An arginine in a loop of the target, an HTH deoR-type domain-containing protein, hydrogen-bonded to the backbone of the starting 67-residue minibinder. Nearby, the binder's first and third helices lay against a helical surface of the target.

Target sequence: MNVRVFSASKRTGFRKGWQQVSSEESSPADRQSFILEWLDSNPSIAVSDVQKEFGVSDVTVRHDLVALESAGKVRRVRGGAVSLARTMLMSYPEERINFNVAAKDRIAHAAAGLVEDGDVIIADIGTTAYQFVRHLESKKDITIITGDLSIAHFASFNLPGAEVMLLGGKVRKEHLYLAGAMTLDAMSKLYADKAFLSCDGFHHDHGFTVEHDFSTTIKRAYIANSRQSVMMIDSSKLGRTSFYRFSTMDGFDCVITDADPDGYLAESIEHTKHAPRLLIASS

Starting binder: MKLTSDEIWEAFNDFKRERILSAPGSPQDRSPEERERSKAAVRRFMDDYGAEGEDAIFPNFMLRILS

Computed backbone of the complex, before any changes:
């Protein structure tokens, strides 16, 4: 059999000549890293995909998938595996998961650049905060405080440099995050270096708003119990007002967006007594 | 006075930046003497703004952190 390959350098990676006819074999660590990287961009991976990449038996690949499942990083299915992180993401409303994915990723990447090794950080609830946490793989000796079950699960299994503090309390079934008096009491005992928040809308006259009133008090606790607060807001939420205000522009030290098309944020910041920095995470 | 709960919360954030965060490091890691001065300042804020009940939540959180 013609053992690859050539096609080669711009293929999904630079394969070292193969596996090819070399006396060396891929390591479990190399294969497992490939599986996890694949699942960052794809909903599932097939045993055959791994076999094609590494030239190993299906028994070998199944052992790799068992190891990853045992580590809480994938869920095995017939013929392959799915991302456990994507499974947890499915607990968010589907329209939020699929909306503005590229913009949220750019914002999340910029927000991750503000995190320093050794930081204690708060990660708010929602899909933007989830994407933010996914960019923290390289950080060392950080602590992540969160009330979001999907974030806590992802960080616990995928961020080796992070200690995770899950704020306890009553689970809200629609979104799998914790809220209420116990959650607030737990947060009252903690102080963070930086808090990374999201919202459902910002309007010049109405401030930062959310759909549900039970979110307002905990978000204010995040701001109150941190040294710096950072707002992550994609441009589709500018000029919009949801039901409950939790903060004005003055409440933040930094605002990160993907775009500010009419200078809407910049103008609001210009008229703010405590003006946050504006970071535009363009491509 | 006629400040709303939102205005009291905003005033507390300004107070935190100006009086509590003006010193380096986390509030909870400061010397016992500094923490006592900071607690007194938080209590004075609460008196000056009439922060009671729900309006005292975040000032009380800071008192707990400083304890």
């Amino acid at each position: 059999m013609n053992v690859r390959v050539f096609s080669a350098s711009k293929r999904t990676g630079f394969r070292k000549g193969w596996q090819q006819v070399s006396s060396e074999e891929s390591s479990p660590a190399d294969r497992q890293s490939f599986i996890l990287e694949w699942l960052d961009s794809n909903p599932s991976i097939a045993v055959s995909d791994v076999q094609k990449e590494f030239g190993v038996s299906d028994v070998t690949v199944r052992h790799d998938l068992v190891a990853l499942e045992s580590a809480g990083k994938v869920r095995r299915v017939r013929g392959g595996a799915v991302s456990l992180a994507r499974t947890m993401l499915m607990s968010y409303p589907e329209e939020r998961i699929n909306f503005n994915v590229a913009a949220k990723d750019r914002i999340a990447h910029a927000a991750a650049g503000l995190v320093e090794d050794g930081d204690v950080i708060i990660a708010d609830i929602g899909t933007t905060a989830y994407q933010f946490v996914r960019h923290l793989e390289s950080k060392k000796d950080i602590t992540i405080i969160t009330g979001d079950l999907s974030i806590a699960h992802f960080a616990s299994f995928n961020l080796p440099g992070a200690e995770v503090m899950l704020l306890g309390g009553k689970v809200r079934k629609e979104h799998l995050y914790l809220a209420g008096a116990m959650t607030l009491d737990a947060m009252s005992k903690l102080y963070a270096d930086k808090a990374f928040l999201s919202c459902d809308g910002f309007h010049h006259d109405h401030g930062f708003t959310v759909e549900h009133d039970f979110s307002t008090t905990i978000k204010r606790a995040y701001i109150a119990n941190s040294r710096q607060s950072v707002m992550m807001i994609d441009s589709s939420k500018l000029g919009r007002t949801s039901f409950y205000r939790f903060s004005t522009m003055d409440g933040f030290d930094c605002v990160i967006t993907d775009a500010d098309p009419d200078g809407y944020l910049a103008e609001s910041i210009e008229h703010t007594k405590h003006a946050p920095r504006l970071l535009i995470a363009s491509s | 006075m006629k400040l709303t709960s939102d205005e009291i919360w905003e005033a507390f954030n300004d107070f935190k930046r100006e009086r509590i965060l003006s010193a380096p490091g986390s509030p909870q890691d400061r010397s016992p003497e500094e923490r006592e001065r900071s607690k007194a300042a938080v209590r004075r804020f609460m008196d000056d703004y009439g922060a009671e009940g729900e309006d005292a939540i975040f000032p009380n959180f800071m008192l707990r952190i400083l304890s």

All structures and binding effects here were computed, and only experiments could confirm them. Each candidate was compared with the parent, the best design at that point. Residues numbered up to 67 belong to the binder, and those above 180 to the target.

Histidine in place of Phe61 was strongly disfavored by the calculation. The phenylalanine, on helix 3, had rested against target Leu184, Ser188, Ala221 and Asn225, and the mutant could not be placed reliably. A smaller, more polar ring probably suited this patch poorly.

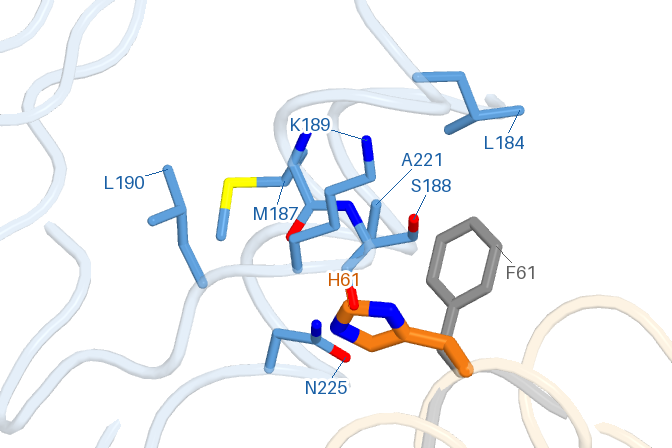
Histidine in place of Phe61, overlaid on the parent's pose near target Leu184, Ser188, Ala221 and Asn225, with the old side chain gray, the new one orange and the target blue. Here and below, any dashes link polar atoms that lie close in one sampled model; a bond that most other predictions lack is treated as absent in the text.

Phenylalanine in place of Trp9 improved predicted binding, and this candidate became the parent. On helix 1, tryptophan had contacted target Arg220, Ile223 and Ser247. Phenylalanine kept the arginine and isoleucine contacts, so the smaller ring seemed sufficient, though that did not explain the gain.

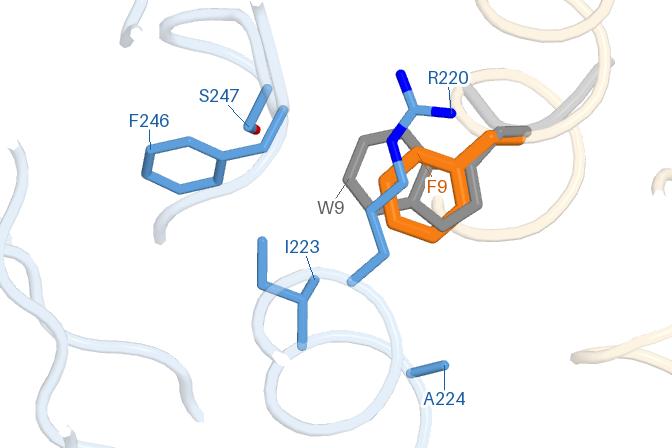
Phenylalanine in place of Trp9, beside target Arg220, Ile223 and Ser247.

Leucine in place of Asn13 outperformed the parent in silico and was carried forward. The helix 1 asparagine had only grazed target Ile223 and Ala224. Leucine packed against Ile223, plausibly a better match for that nonpolar side chain, and binder Glu10 gained a hydrogen bond to target Thr248.

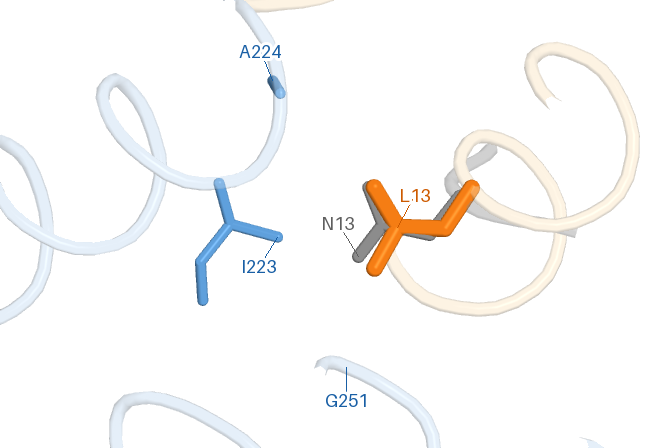
Leucine in place of Asn13, near target Ile223, Ala224 and Gly251.

With aspartate in place of Phe9, predicted binding was sharply reduced. The ring had covered target Arg220 and Ile223, and no dependable pose emerged without it. The position apparently needed nonpolar bulk more than a negative charge near the arginine.

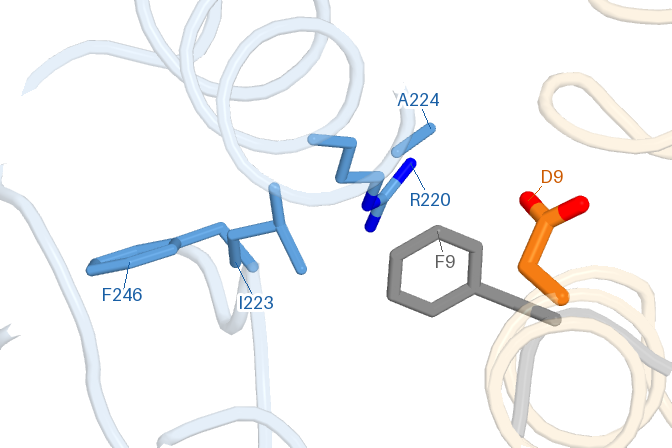
Aspartate in place of Phe9, beside target Arg220 and Ile223.

Phenylalanine in place of Met62 was computed to be unfavorable. The helix 3 methionine had made only glancing contact with target Tyr191 and Ala224. The new ring packed against Tyr191, as did binder Ser26, so the contacts offered no clear reason for the decline.

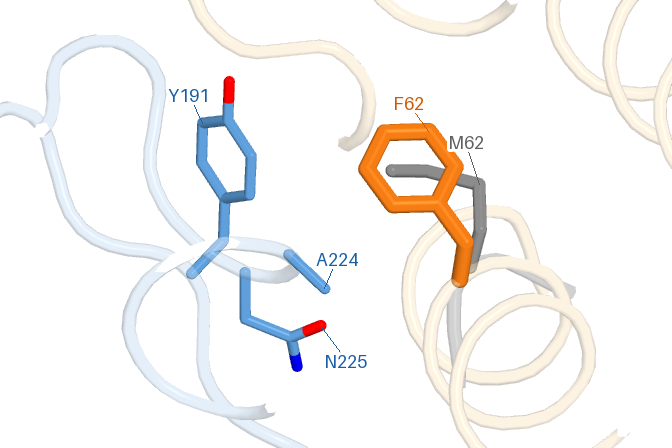
Phenylalanine in place of Met62, near target Tyr191, Ala224 and Asn225.

Tryptophan in place of Phe9, a reversion, left predicted binding essentially unchanged, and phenylalanine stayed. The larger ring added target Ala224 to the Arg220 and Ile223 contacts, while binder Glu10 lost its bond to Thr248. Phenylalanine's earlier advantage may have depended on position 13, which now held leucine.

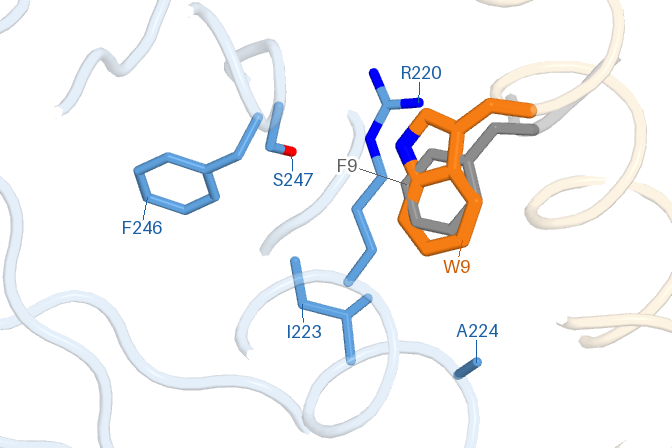
Tryptophan in place of Phe9, beside target Arg220, Ile223 and Ala224.

A candidate with phenylalanine in place of Leu13 and serine in place of Gly25 underperformed badly in silico. Phe13 kept target Ile223 and reached Gly251, but Phe9 lost Ile223 and Glu10 lost Thr248. In the binder's loop, serine lacked glycine's backbone hydrogen bond to target Arg227. A salt bridge gained between Arg17 and target Asp253 did not compensate. Crowding around Ile223, a changed loop shape or both could have been responsible.

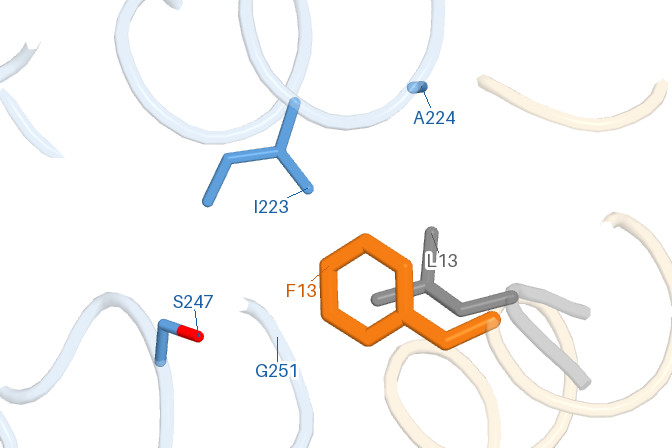
Phenylalanine in place of Leu13, near target Ile223 and Gly251.

The calculation disfavored glutamine in place of Leu21 combined with tryptophan in place of Pro27. On helix 1, glutamine exchanged leucine's packing against target Arg227 for hydrogen bonds to that residue's backbone and to Tyr191. The loop tryptophan leaned on Tyr191, as proline had. Leu13 gained target Ala224, while Ile65 lost Lys189 and Leu190. Losing proline's rigidity may have mattered, but neither mutation was tested alone.

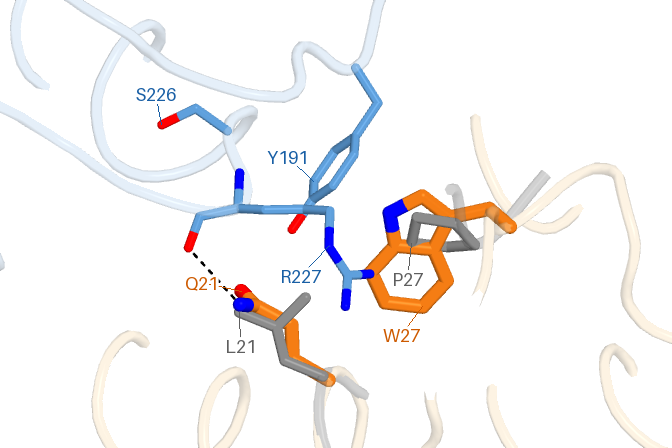
Glutamine in place of Leu21 and tryptophan in place of Pro27, with target Tyr191, Ser226 and Arg227.

Asparagine in place of Asp6 reduced predicted binding. The helix 1 aspartate had formed salt bridges with target Arg220 and Arg245. Asparagine still hydrogen-bonded to the first and touched the second, but being neutral it could not pair with their charges, which likely accounted for the loss.

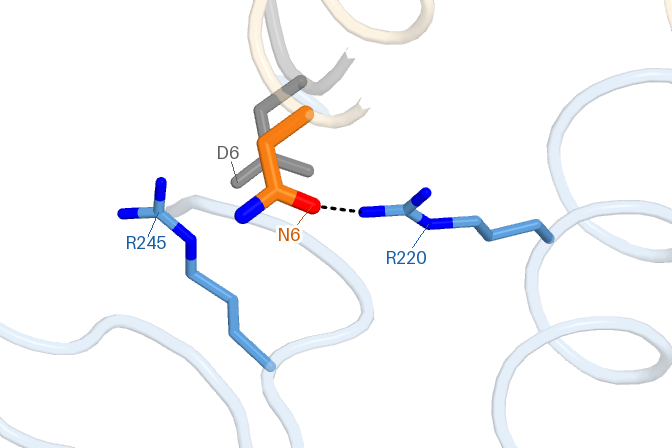
Asparagine in place of Asp6, with target Arg220 and Arg245.

Methionine in place of Arg17 was computed to be highly unfavorable. From helix 1, arginine had hydrogen-bonded to the backbone of target Asp250 and to His274, against which it also packed. The mutant gave no trustworthy pose, suggesting that a long side chain was not enough without the charged, hydrogen-donating tip.

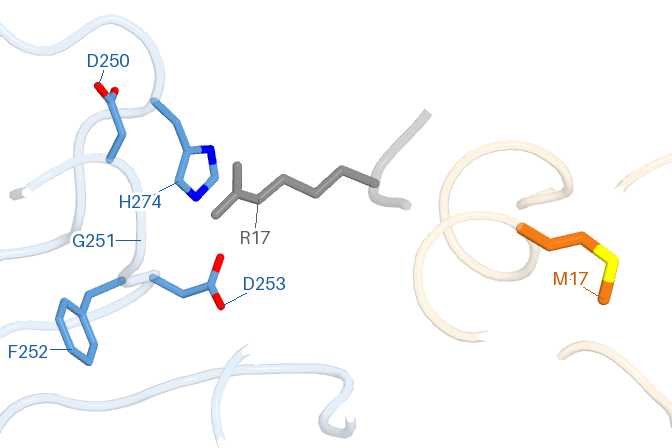
Methionine in place of Arg17, overlaid on the parent's pose near target Asp250, Asp253 and His274.

Tyrosine in place of Arg17, together with methionine in place of Phe58, greatly reduced predicted binding. Besides removing the arginine that held Asp250 and His274, this took away a helix 3 ring lying on target Arg220, Ala221 and Ala224. No reliable complex was modelled. Given the previous candidate, losing arginine might have sufficed, and the effect of Met58 remained unknown.

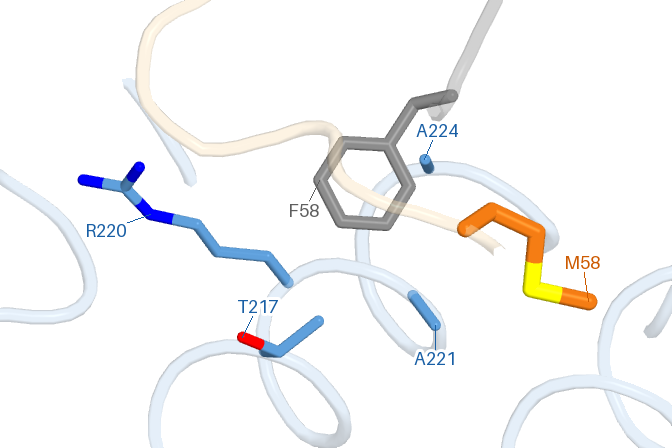
Methionine in place of Phe58, overlaid on the parent's pose near target Arg220, Ala221 and Ala224.

Aspartate in place of Leu21, with tyrosine in place of Phe58, was favored by the calculation, and both entered the parent. Asp21 still packed against target Arg227, bonded to it through its own backbone and added a hydrogen bond to Tyr191. Tyr58 kept the ring's contacts and hydrogen-bonded to the backbone of target Thr217.

Elsewhere, Leu13 and Lys16 gained packing against target Ala224, Lys16 traded bonds to the Ile223 and Ala224 backbone for one to Tyr191, and Ile65 lost Lys189. Adding hydrogen bonds while preserving packing plausibly helped, although neither mutation could be credited separately.

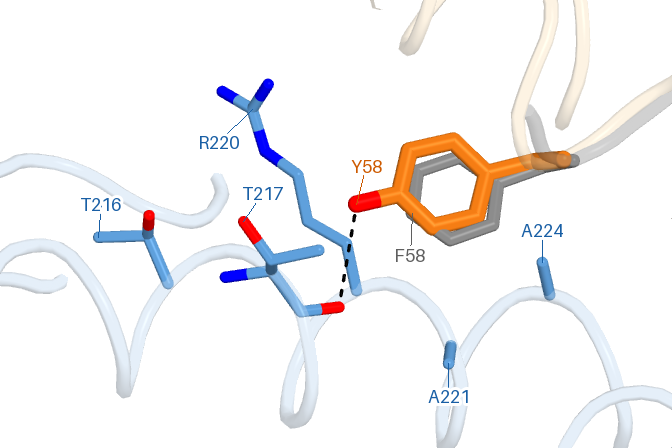
Tyrosine in place of Phe58, with target Thr217, Arg220, Ala221 and Ala224.

Isoleucine in place of Lys16 underperformed the new parent by a wide margin in silico. This helix 1 lysine had lain against target Ala224 while hydrogen-bonding to Tyr191 and the Ser226 backbone. The mutant's placement was uncertain, probably because a short, branched hydrocarbon could supply neither bond.

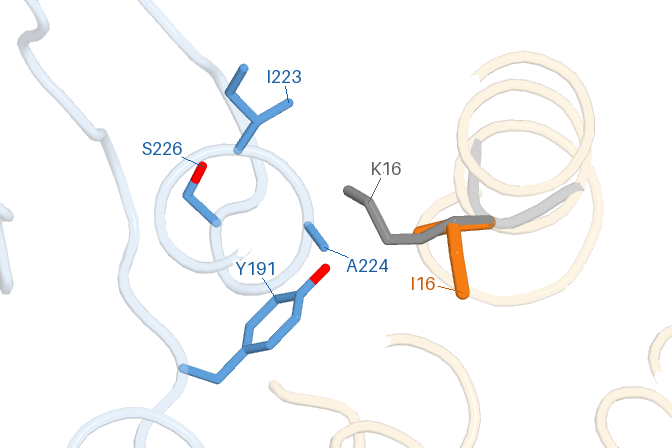
Isoleucine in place of Lys16, overlaid on the parent's pose near target Tyr191, Ala224 and Ser226.

Tryptophan in place of both Asp21 and Ala23 was heavily disfavored by the calculation. Trp21 contacted target Tyr191, Ser226 and Arg227 and bonded to the Ser226 backbone, and both positions kept their backbone bonds to Arg227. However, Tyr191 lost its hydrogen bonds with Asp21 and Lys16 and its packing with Met62, and Leu13 lost Ala224. New contacts from Ser26 to Tyr191 and from Lys16 to the Ile223 backbone did not make up the difference. One or both bulky rings may have disturbed the network around Tyr191.

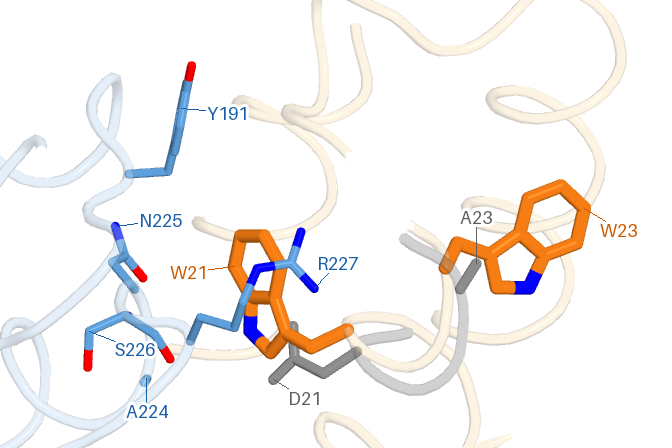
Tryptophan in place of Asp21 and Ala23, near target Tyr191, Ser226 and Arg227.

The best design overall carried Phe9, Leu13, Asp21 and Tyr58, and its predicted binding was greatly improved over the start, with a confidently modelled interface.

Final binder: MKLTSDEIFEAFLDFKRERIDSAPGSPQDRSPEERERSKAAVRRFMDDYGAEGEDAIYPNFMLRILS

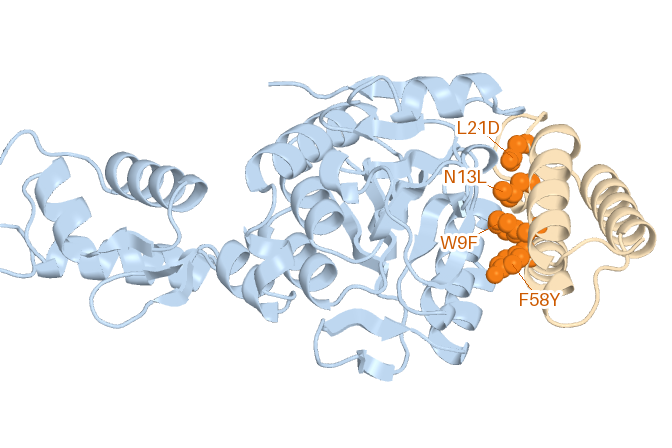
The final complex, with the target pale blue, the binder pale orange and side chains that differ from the start as orange spheres.

Against this target, the predictions favored a nonpolar center: an aromatic ring at binder position 9 and leucine at 13 over target Ile223, with phenylalanine at 61 against Leu184 and Ala221. Around it, they favored charged side chains: aspartate at 6 for target Arg220 and Arg245, lysine at 16 for Tyr191 and the Ser226 backbone, and arginine at 17 for His274 and the Asp250 backbone. Asp21 and Tyr58 were favored as a pair, in a design that kept the loop's backbone bonds to target Arg227.

The calculations argued against aspartate at 9, histidine at 61, neutral replacements at 6, 16 or 17, and phenylalanine at 62. Large rings at 13, 21, 23 and 27 also deserved caution, though each was tested only alongside another mutation.